Supplementary Note: Single substitutions in a nanobody directed at a bacterial cytidine deaminase

The target is cytidine deaminase from Thermodesulfobium; the sequence shown may be one domain of it. Residues are numbered sequentially along each chain as shown.

Target sequence: MNLLLNLDFKNKIDKDLIEVLINEAEEASTFSYSPYSKFSVGSSLLLENRNIVRGCNIENSSYGSTICAERVAIFKAISSGERNFLCLAIYNKDILPYPCGCCLQVMSEFVCKHFPIILISDKEKKVVCFSELLKQPFSLNK

Starting nanobody, the first baseline: DVQLVESGGGLVQPGGSLRLSCAASESLSKLQLMAWYRQGPGEQRELVAVILGDRYIKYADSVKGRFTISRDNAKNMVYLLMSNLRPEDTAVYYCNRAGADPWGQGTQVTVSS

The two are predicted to dock like this:
Amino acid sequence: MNLLLNLDFKNKIDKDLIEVLINEAEEASTFSYSPYSKFSVGSSLLLENRNIVRGCNIENSSYGSTICAERVAIFKAISSGERNFLCLAIYNKDILPYPCGCCLQVMSEFVCKHFPIILISDKEKKVVCFSELLKQPFSLNK
Amino acid sequence: DVQLVESGGGLVQPGGSLRLSCAASESLSKLQLMAWYRQGPGEQRELVAVILGDRYIKYADSVKGRFTISRDNAKNMVYLLMSNLRPEDTAVYYCNRAGADPWGQGTQVTVSS
């Protein structure tokens, strides 16, 4: 499982660091509040300072008020004053948890087009870059 | 930038023990992910152990059961306790923030009869 050796980053990310991120995303998913969908998602956000911020999905019966795992991690980091992110891992037990459009738009404020995203399930792992998922996000300052 | 200074290396006989120390210039409460690496003669640098706060530790297979990573946040120290040392453990050992530049000078461990 050679997940990370070719991430297009200014900083190298060791494969063992990726395994830490995956473990953190898995553990974060156990705190999911998902009584309506039963779809538990965990996330782990690696900061430039090598700290890791966890997130999990928090559902609402009005689904438009649901907050995805990746946004929880990003909002926690931002509200703590952090601005520089190296990698995001997202875990769901059953399927690769591709971010929704809202999560991708939120990410676009803070990450570059080459930003690595690790999608993880019990069956497989995949690394994609941000621009593969959202090519032209909305922006006021192009 | 965080400065990390390794110490505690030396010459030791096979089967012996050493404790390496890593002093951090910043509070370890802010440096959650810490690691030990080593580089043997003519070899690439390799991960030995990683510790994330107080909740996750991983070892390279070659050192499992012989090495113990730990941290003391009050003293801003990360440690590597090496037991049952073998000649193949001979290397320069580095403490690092899980692959971040810059790297320290390391501390030499030599296992030789």
């Amino acid at each position: 499982m050679n997940l990370l050796l070719n991430l297009d980053f200014k900083n190298k990310i060791d494969k063992d660091l990726i395994e830490v991120l995956i473990n953190e995303a898995e553990e974060a998913s156990t705190f999911s509040y998902s009584p309506y969908s039963k779809f538990s998602v965990g996330s782990s956000l690696l900061l430039e300072n090598r700290n890791i911020v966890r997130g999990c999905n928090i559902e609402n019966s009005s689904y438009g008020s649901t907050i995805c795992a990746e946004r929880v991690a990003i909002f926690k980091a931002i509200s703590s004053g952090e601005r520089n992110f190296l990698c995001l891992a997202i875990y769901n037990k059953d399927i690769l948890p591709y971010p929704c459009g809202c999560c991708l738009q939120v990410m676009s404020e803070f990450v570059c087009k080459h930003f690595p995203i690790i999608l993880i399930s019990d069956k497989e792992k995949k690394v994609v870059c941000f621009s593969e998922l959202l090519k032209q996000p909305f922006s006021l300052n192009k | 930038d965080v400065q990390l200074v390794e110490s505690g290396g030396g010459l030791v006989q096979p089967g012996g023990s050493l404790r390496l120390s890593c002093a951090a210039s910043e509070s370890l409460s802010k440096l959650q992910l810490m690691a030990w690496y080593r580089q043997g003669p003519g070899e690439q640098r390799e991960l030995v152990a990683v510790i994330l706060g107080d909740r996750y530790i991983k070892y390279a297979d070659s050192v499992k059961g012989r090495f113990t990573i730990s941290r003391d946040n009050a003293k801003n120290m990360v440690y590597l306790l090496m037991s049952n040392l073998r000649p193949e453990d001979t290397a320069v050992y580095y403490c690092n923030r899980a692959g971040a530049d810059p790297w320290g000078q390391g501390t030499q461990v030599t296992v030789s009869s």

The structures and binding outcomes described here are all computed; none has been measured.

The first design carries the substitution L52H. In the baseline, L52 sits in CDR2 and packs against V20 and E24 of the target. Quick pass on L52H: it is predicted to hurt binding, and by a wide margin, so the baseline stands. The model finds no reliable placement for H52, so there are no new contacts to read. A likely reason is that histidine is more polar than leucine and suits the greasy side chain of V20 less well.

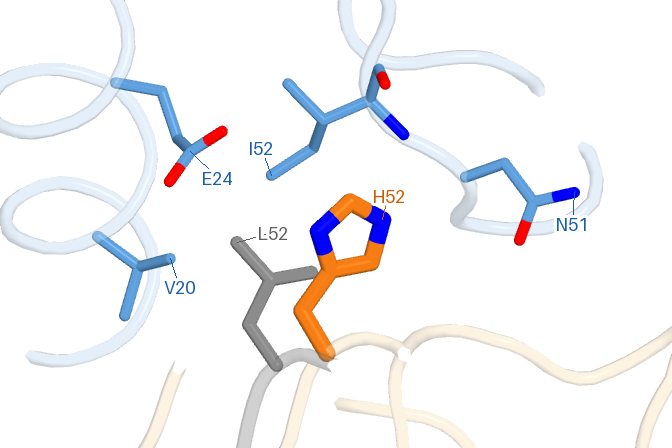
Close-up of L52H, with the old side chain in gray, the new one in orange and target residues V20, E24, N51 and I52 in blue. The close-ups each come from a single predicted structure, whose polar contacts are dashed; the description keeps to bonds found in a majority of the models.

The next design is R55K, also in CDR2. R55 forms a salt bridge with the target's E24, although it also lies near R54, a target residue of like charge. Against the target, R55K makes for a worse binder, by the model's estimate, and the baseline is kept. The position of K55 is not predicted with confidence. Lysine keeps the positive charge, so charge alone does not seem to be enough here; the larger, flatter head group of arginine may matter as well.

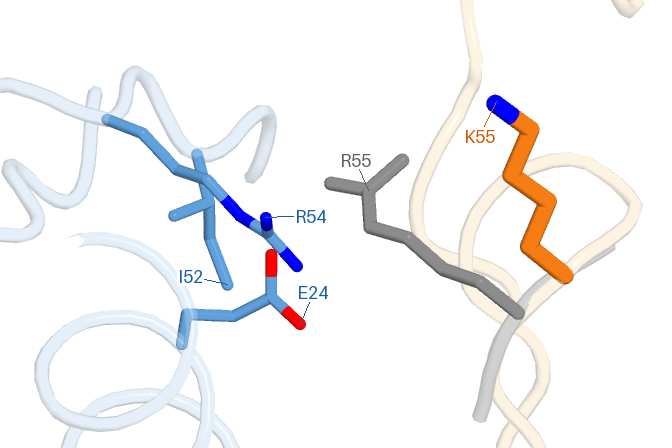
Close-up of R55K, with target residues E24, I52 and R54 drawn.

L52I returns to the leucine that packs on V20 and E24, replacing it with a side chain of the same composition but a different branching pattern. Predicted effect on affinity, L52I: strongly detrimental. The baseline is unchanged. Again the model does not settle on a trustworthy pose. Since isoleucine is as greasy as leucine, the inference is that shape counts at this position, not only hydrophobic character.

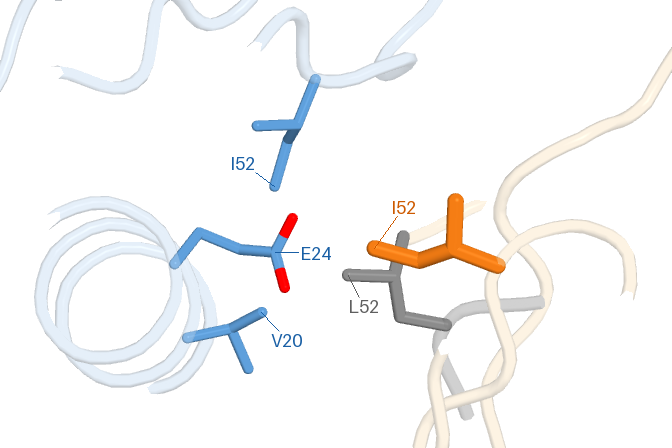
Close-up of L52I, with target residues V20, E24 and I52 drawn.

Y56I alters another CDR2 residue. Y56 lays its side chain against V20 and N23 of the target. According to the prediction, Y56I makes the binder much worse at holding the target, and it is not carried forward. No dependable contacts can be listed for I56. Isoleucine is hydrophobic but lacks both the aromatic ring and the hydroxyl of tyrosine, and the loss of one or both probably weakens the fit beside V20 and N23.

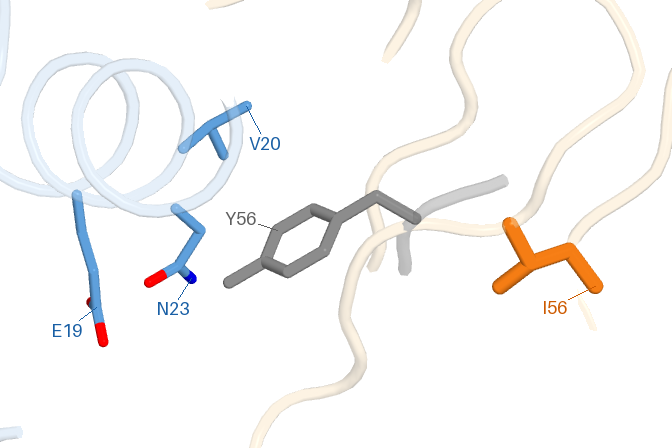
Close-up of Y56I, with target residues E19, V20 and N23 drawn.

L52E puts an acidic side chain where L52 meets V20 and E24. Quick pass on L52E: the model expects it to hurt binding badly, and the baseline remains in place. E52 has no confidently modelled position. The probable difficulty is charge, because a glutamate here would bring a second negative group towards the target's E24 while giving up a greasy contact with V20.

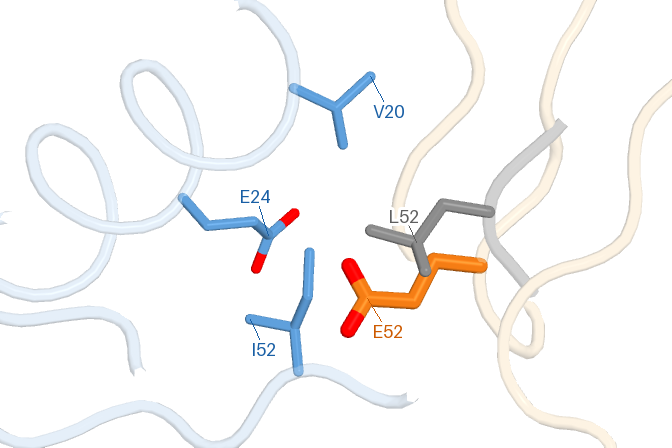
Close-up of L52E, with target residues V20, E24 and I52 drawn.

Y56D replaces the same tyrosine that rests on V20 and N23, this time with a short, charged residue. Against the target, Y56D makes for a far worse binder in the prediction, so the baseline keeps its tyrosine. The modelled placement of D56 is too uncertain to interpret. Aspartate has neither the ring nor the reach of tyrosine, which plausibly leaves V20 without a suitable partner.

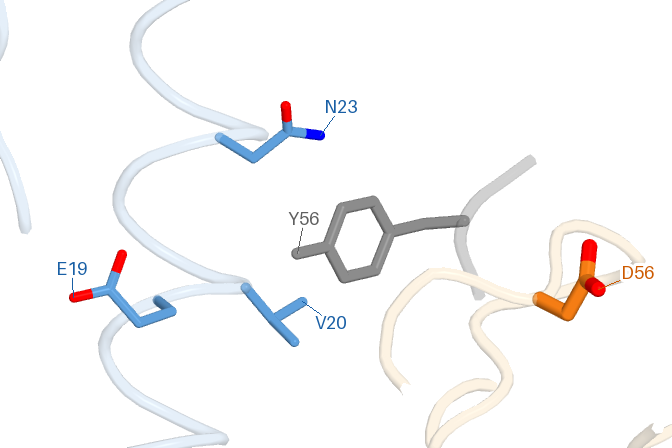
Close-up of Y56D, with the variant laid onto the earlier design's pose and target residues E19, V20 and N23 drawn.

L31P moves to CDR1. L31 makes only marginal contact with the target's N51, but its neighbor K30 uses its backbone to hydrogen-bond that same asparagine. Predicted effect on affinity, L31P: heavily detrimental. The substitution is dropped. The model gives no firm pose for the variant. Proline restricts the backbone, so the harm may come from a disturbed loop more than from the slight side-chain contact that is lost.

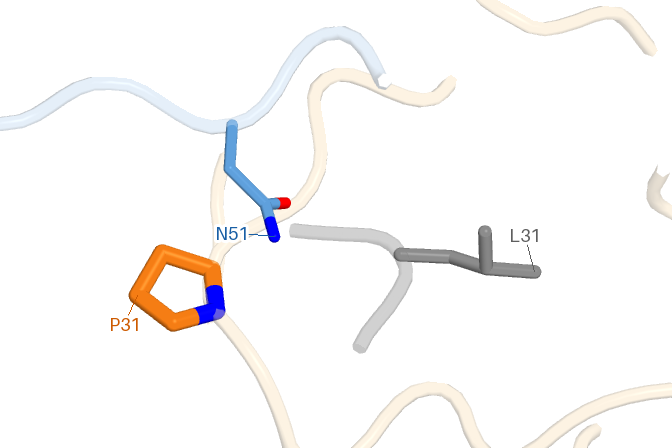
Close-up of L31P, with the variant laid onto the earlier design's pose and target residue N51 drawn.

L52F tests an aromatic side chain at the CDR2 position where leucine packs on V20 and E24. According to the prediction, L52F makes the binder much worse at holding the target, and the baseline is retained. F52 is not placed with any certainty. Phenylalanine is hydrophobic but bulkier than leucine, so the likely problem is size.

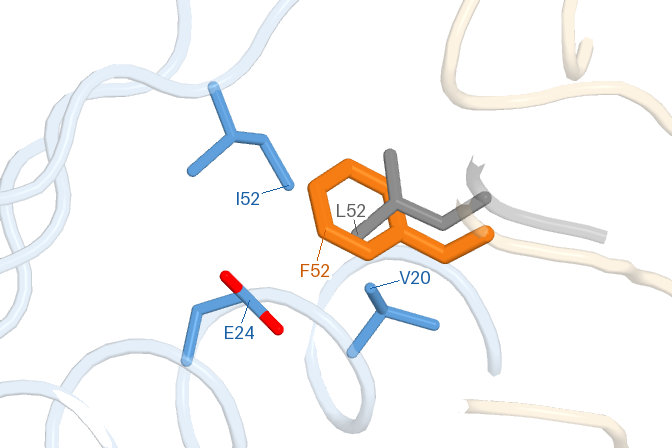
Close-up of L52F, with target residues V20, E24 and I52 drawn.

Y59E changes a residue near the end of CDR2. Y59 has no lasting contact with the target. Quick pass on Y59E: it is predicted to help binding, a plain gain, and E59 is carried into a new baseline. E59 has no steady contact with the target either, so the contacts do not explain the improvement.

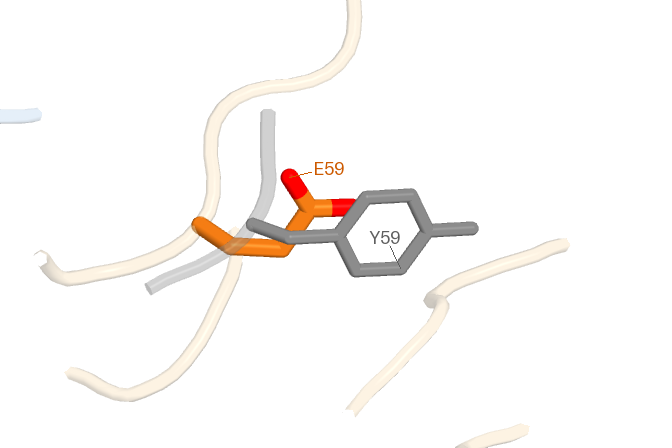
Close-up of Y59E, where no target residue is close enough to be drawn.

R55N, made on the baseline that now contains E59, again removes the arginine that bridges to E24 and sits near R54. Against the target, R55N makes for a far worse binder, according to the model, and R55 stays. No confident position emerges for N55. Asparagine is shorter and uncharged, so it cannot form a salt bridge with E24, which is the simplest explanation for the loss.

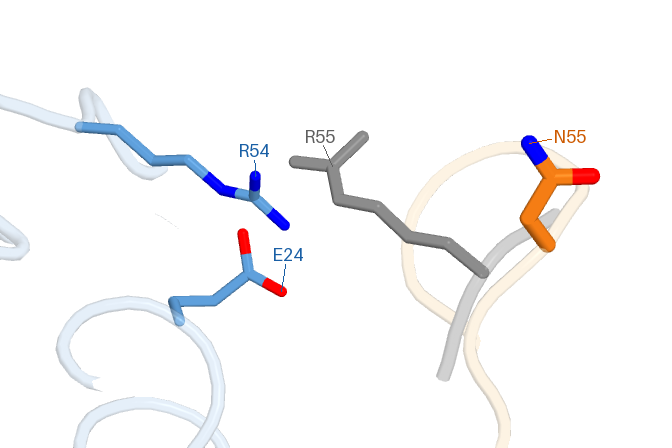
Close-up of R55N, with target residues E24 and R54 drawn.

K58R exchanges one basic CDR2 residue for another. K58 packs against D16 of the target. Predicted effect on affinity, K58R: beneficial, again a plain gain, and R58 joins E59 in the baseline. The arginine still packs on D16, now forms a salt bridge with it, and also packs on E19. A longer, positively charged side chain suits this acidic patch, which probably accounts for at least part of the improvement.

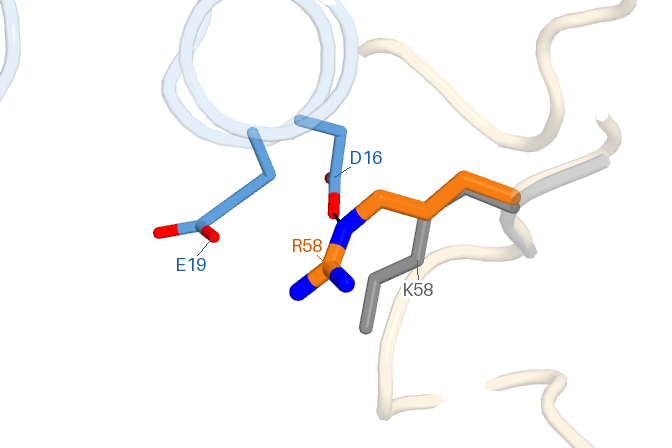
Close-up of K58R, with target residues D16 and E19 drawn.

V50L enlarges a small hydrophobic residue at the start of CDR2. V50 packs on L17 and V20 of the target. According to the prediction, V50L makes the binder worse at holding the target, so the valine is kept. L50 still packs on V20 but trades L17 for D16. Around it, L47 of the binder loses its packing on D14 and L17, and A98 loses its packing on L17. The extra bulk seems to push neighboring residues away from L17.

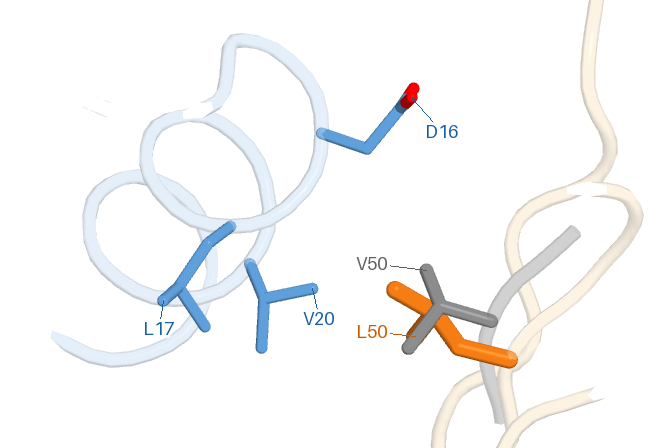
Close-up of V50L, with target residues D16, L17 and V20 drawn.

G99V adds a branched side chain in CDR3. G99 only grazes R50 of the target. Quick pass on G99V: the model predicts serious harm to binding, and the baseline is unaltered. V99 has no reliable pose. Glycine allows backbone shapes that valine does not and takes up almost no room, so lost flexibility or added bulk could each be responsible.

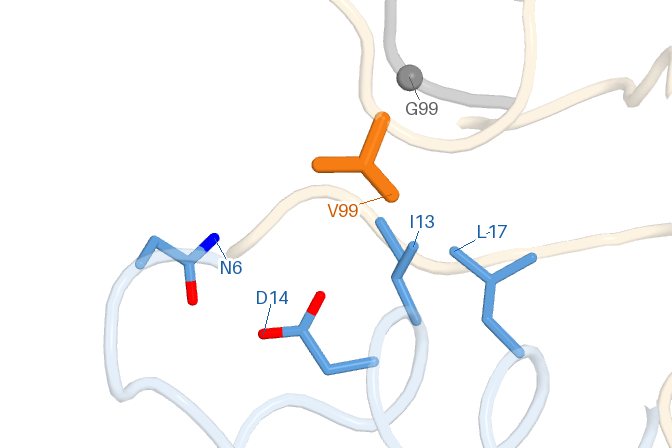
Close-up of G99V, with target residues N6, I13, D14 and L17 drawn.

A98T affects the neighboring CDR3 residue. A98 packs on L17 and R50 of the target, and its backbone hydrogen-bonds to R50. Against the target, A98T makes for a far worse binder in the model's ranking, and alanine remains. The contacts of T98 cannot be read with confidence. Threonine is larger and more polar than alanine, which probably makes it a poorer match for the space beside L17.

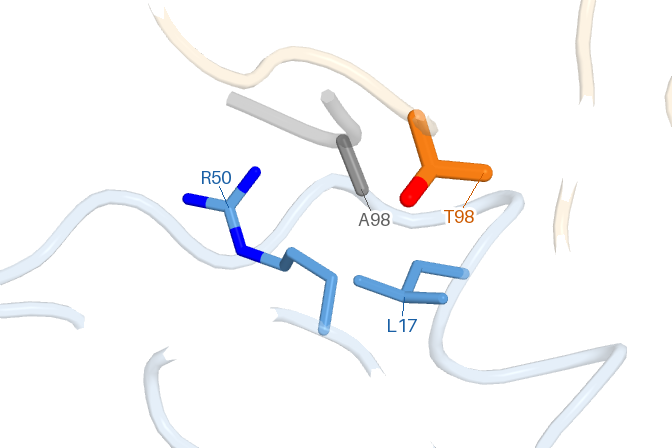
Close-up of A98T, with target residues L17 and R50 drawn.

R55E reverses the charge at the residue that pairs with E24 and lies near R54. Predicted effect on affinity, R55E: severely detrimental. The baseline does not change. E55 is not confidently placed. The substitution sets one negative charge against another at E24, and the nearness of R54 does not appear to make up for that.

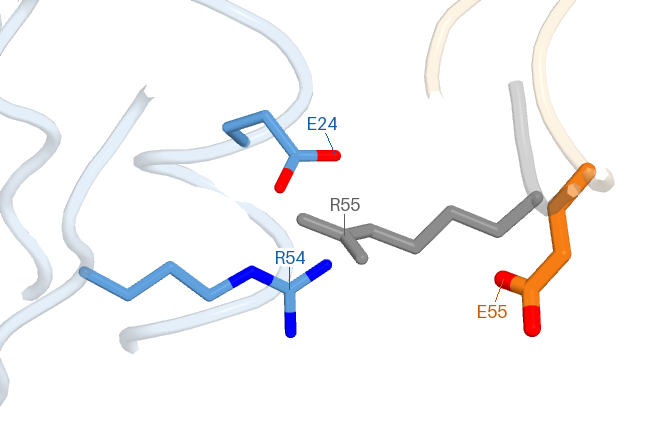
Close-up of R55E, with target residues E24 and R54 drawn.

L52R brings a long basic side chain to the position where, in the current baseline, L52 packs on V20, E24 and I52. According to the prediction, L52R makes the binder far worse at holding the target, and it is not adopted. Here the new contacts are visible: R52 packs on V20 and E24 and forms a salt bridge with E24. Elsewhere, L33 gains packing on I52, and the side chain of R97 hydrogen-bonds to the backbone of N49. However, R55 loses its own bridge to E24, along with its unfavorable closeness to R54. The new charge pair thus seems to replace an existing one instead of adding to it, at the cost of leucine's greasy contact.

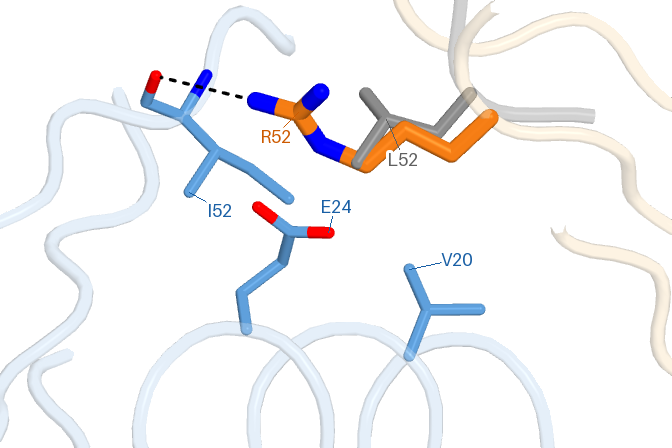
Close-up of L52R, with target residues V20, E24 and I52 drawn.

L31M returns to CDR1, where L31 lightly touches the target's N51. Quick pass on L31M: it is predicted to help binding, once more a plain gain, and M31 enters the baseline beside E59 and R58. M31 touches N51 as lightly as leucine did. The one noted change is that L33 now packs on I52, but the same contact appeared with L52R, which fared far worse, so it does not by itself explain the gain.

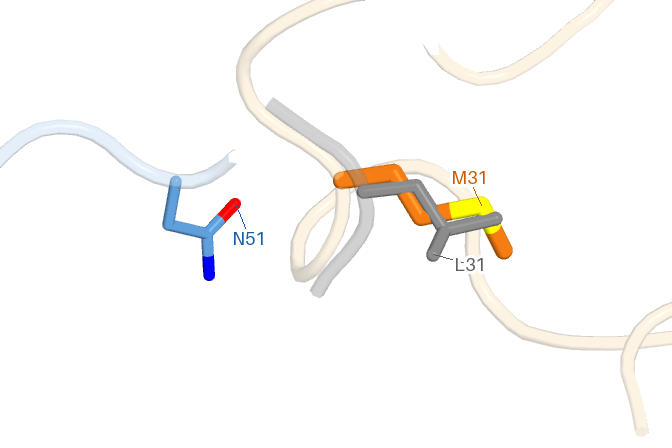
Close-up of L31M, with target residue N51 drawn.

The best design overall is therefore Y59E + K58R + L31M, ranked far better than the starting nanobody, with a confidently predicted interface.

Final nanobody: DVQLVESGGGLVQPGGSLRLSCAASESLSKMQLMAWYRQGPGEQRELVAVILGDRYIREADSVKGRFTISRDNAKNMVYLLMSNLRPEDTAVYYCNRAGADPWGQGTQVTVSS

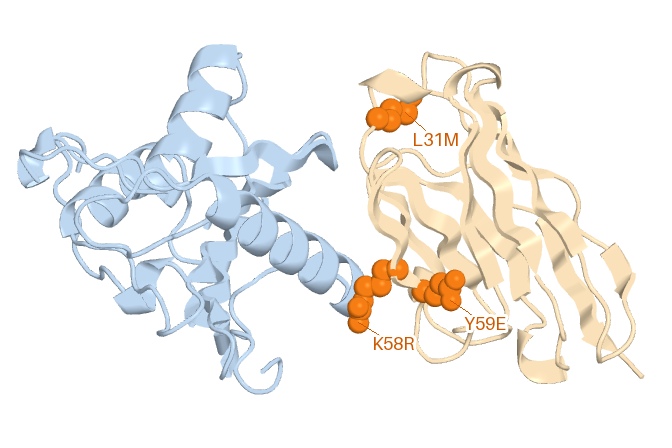
The whole final complex, with the target in pale blue, the binder in pale orange and the side chains that differ from the start as orange spheres.

Taken together, the predictions favor a binder that presents a greasy CDR2 center flanked by positive charge. Position 52 favors leucine: histidine, isoleucine, glutamate, phenylalanine and arginine all rank far lower, so neither hydrophobicity nor a salt bridge to E24 is sufficient there. Position 56 favors tyrosine over isoleucine or aspartate, beside V20 and N23. Position 55 favors arginine facing E24; lysine is worse, and the neutral or acidic replacements are worse still. Position 58 favors arginine over lysine, next to D16 and E19. Near L17, small residues are preferred, with valine at 50 and alanine at 98, and glycine is preferred at 99 by R50.

The CDR1 and CDR3 backbones also carry part of the interface: K30 and Q32 hydrogen-bond to N51, and A98 and G99 to R50. The side chains of Q32 and R97 reach the target's backbone at I52 and N49, and D61 pairs with K15; these three were never varied, so their importance is untested. The predictions advise against proline at 31, added bulk near L17, and negative charge facing E24. The benefits of M31 and E59 are best treated as observations without a clear mechanism.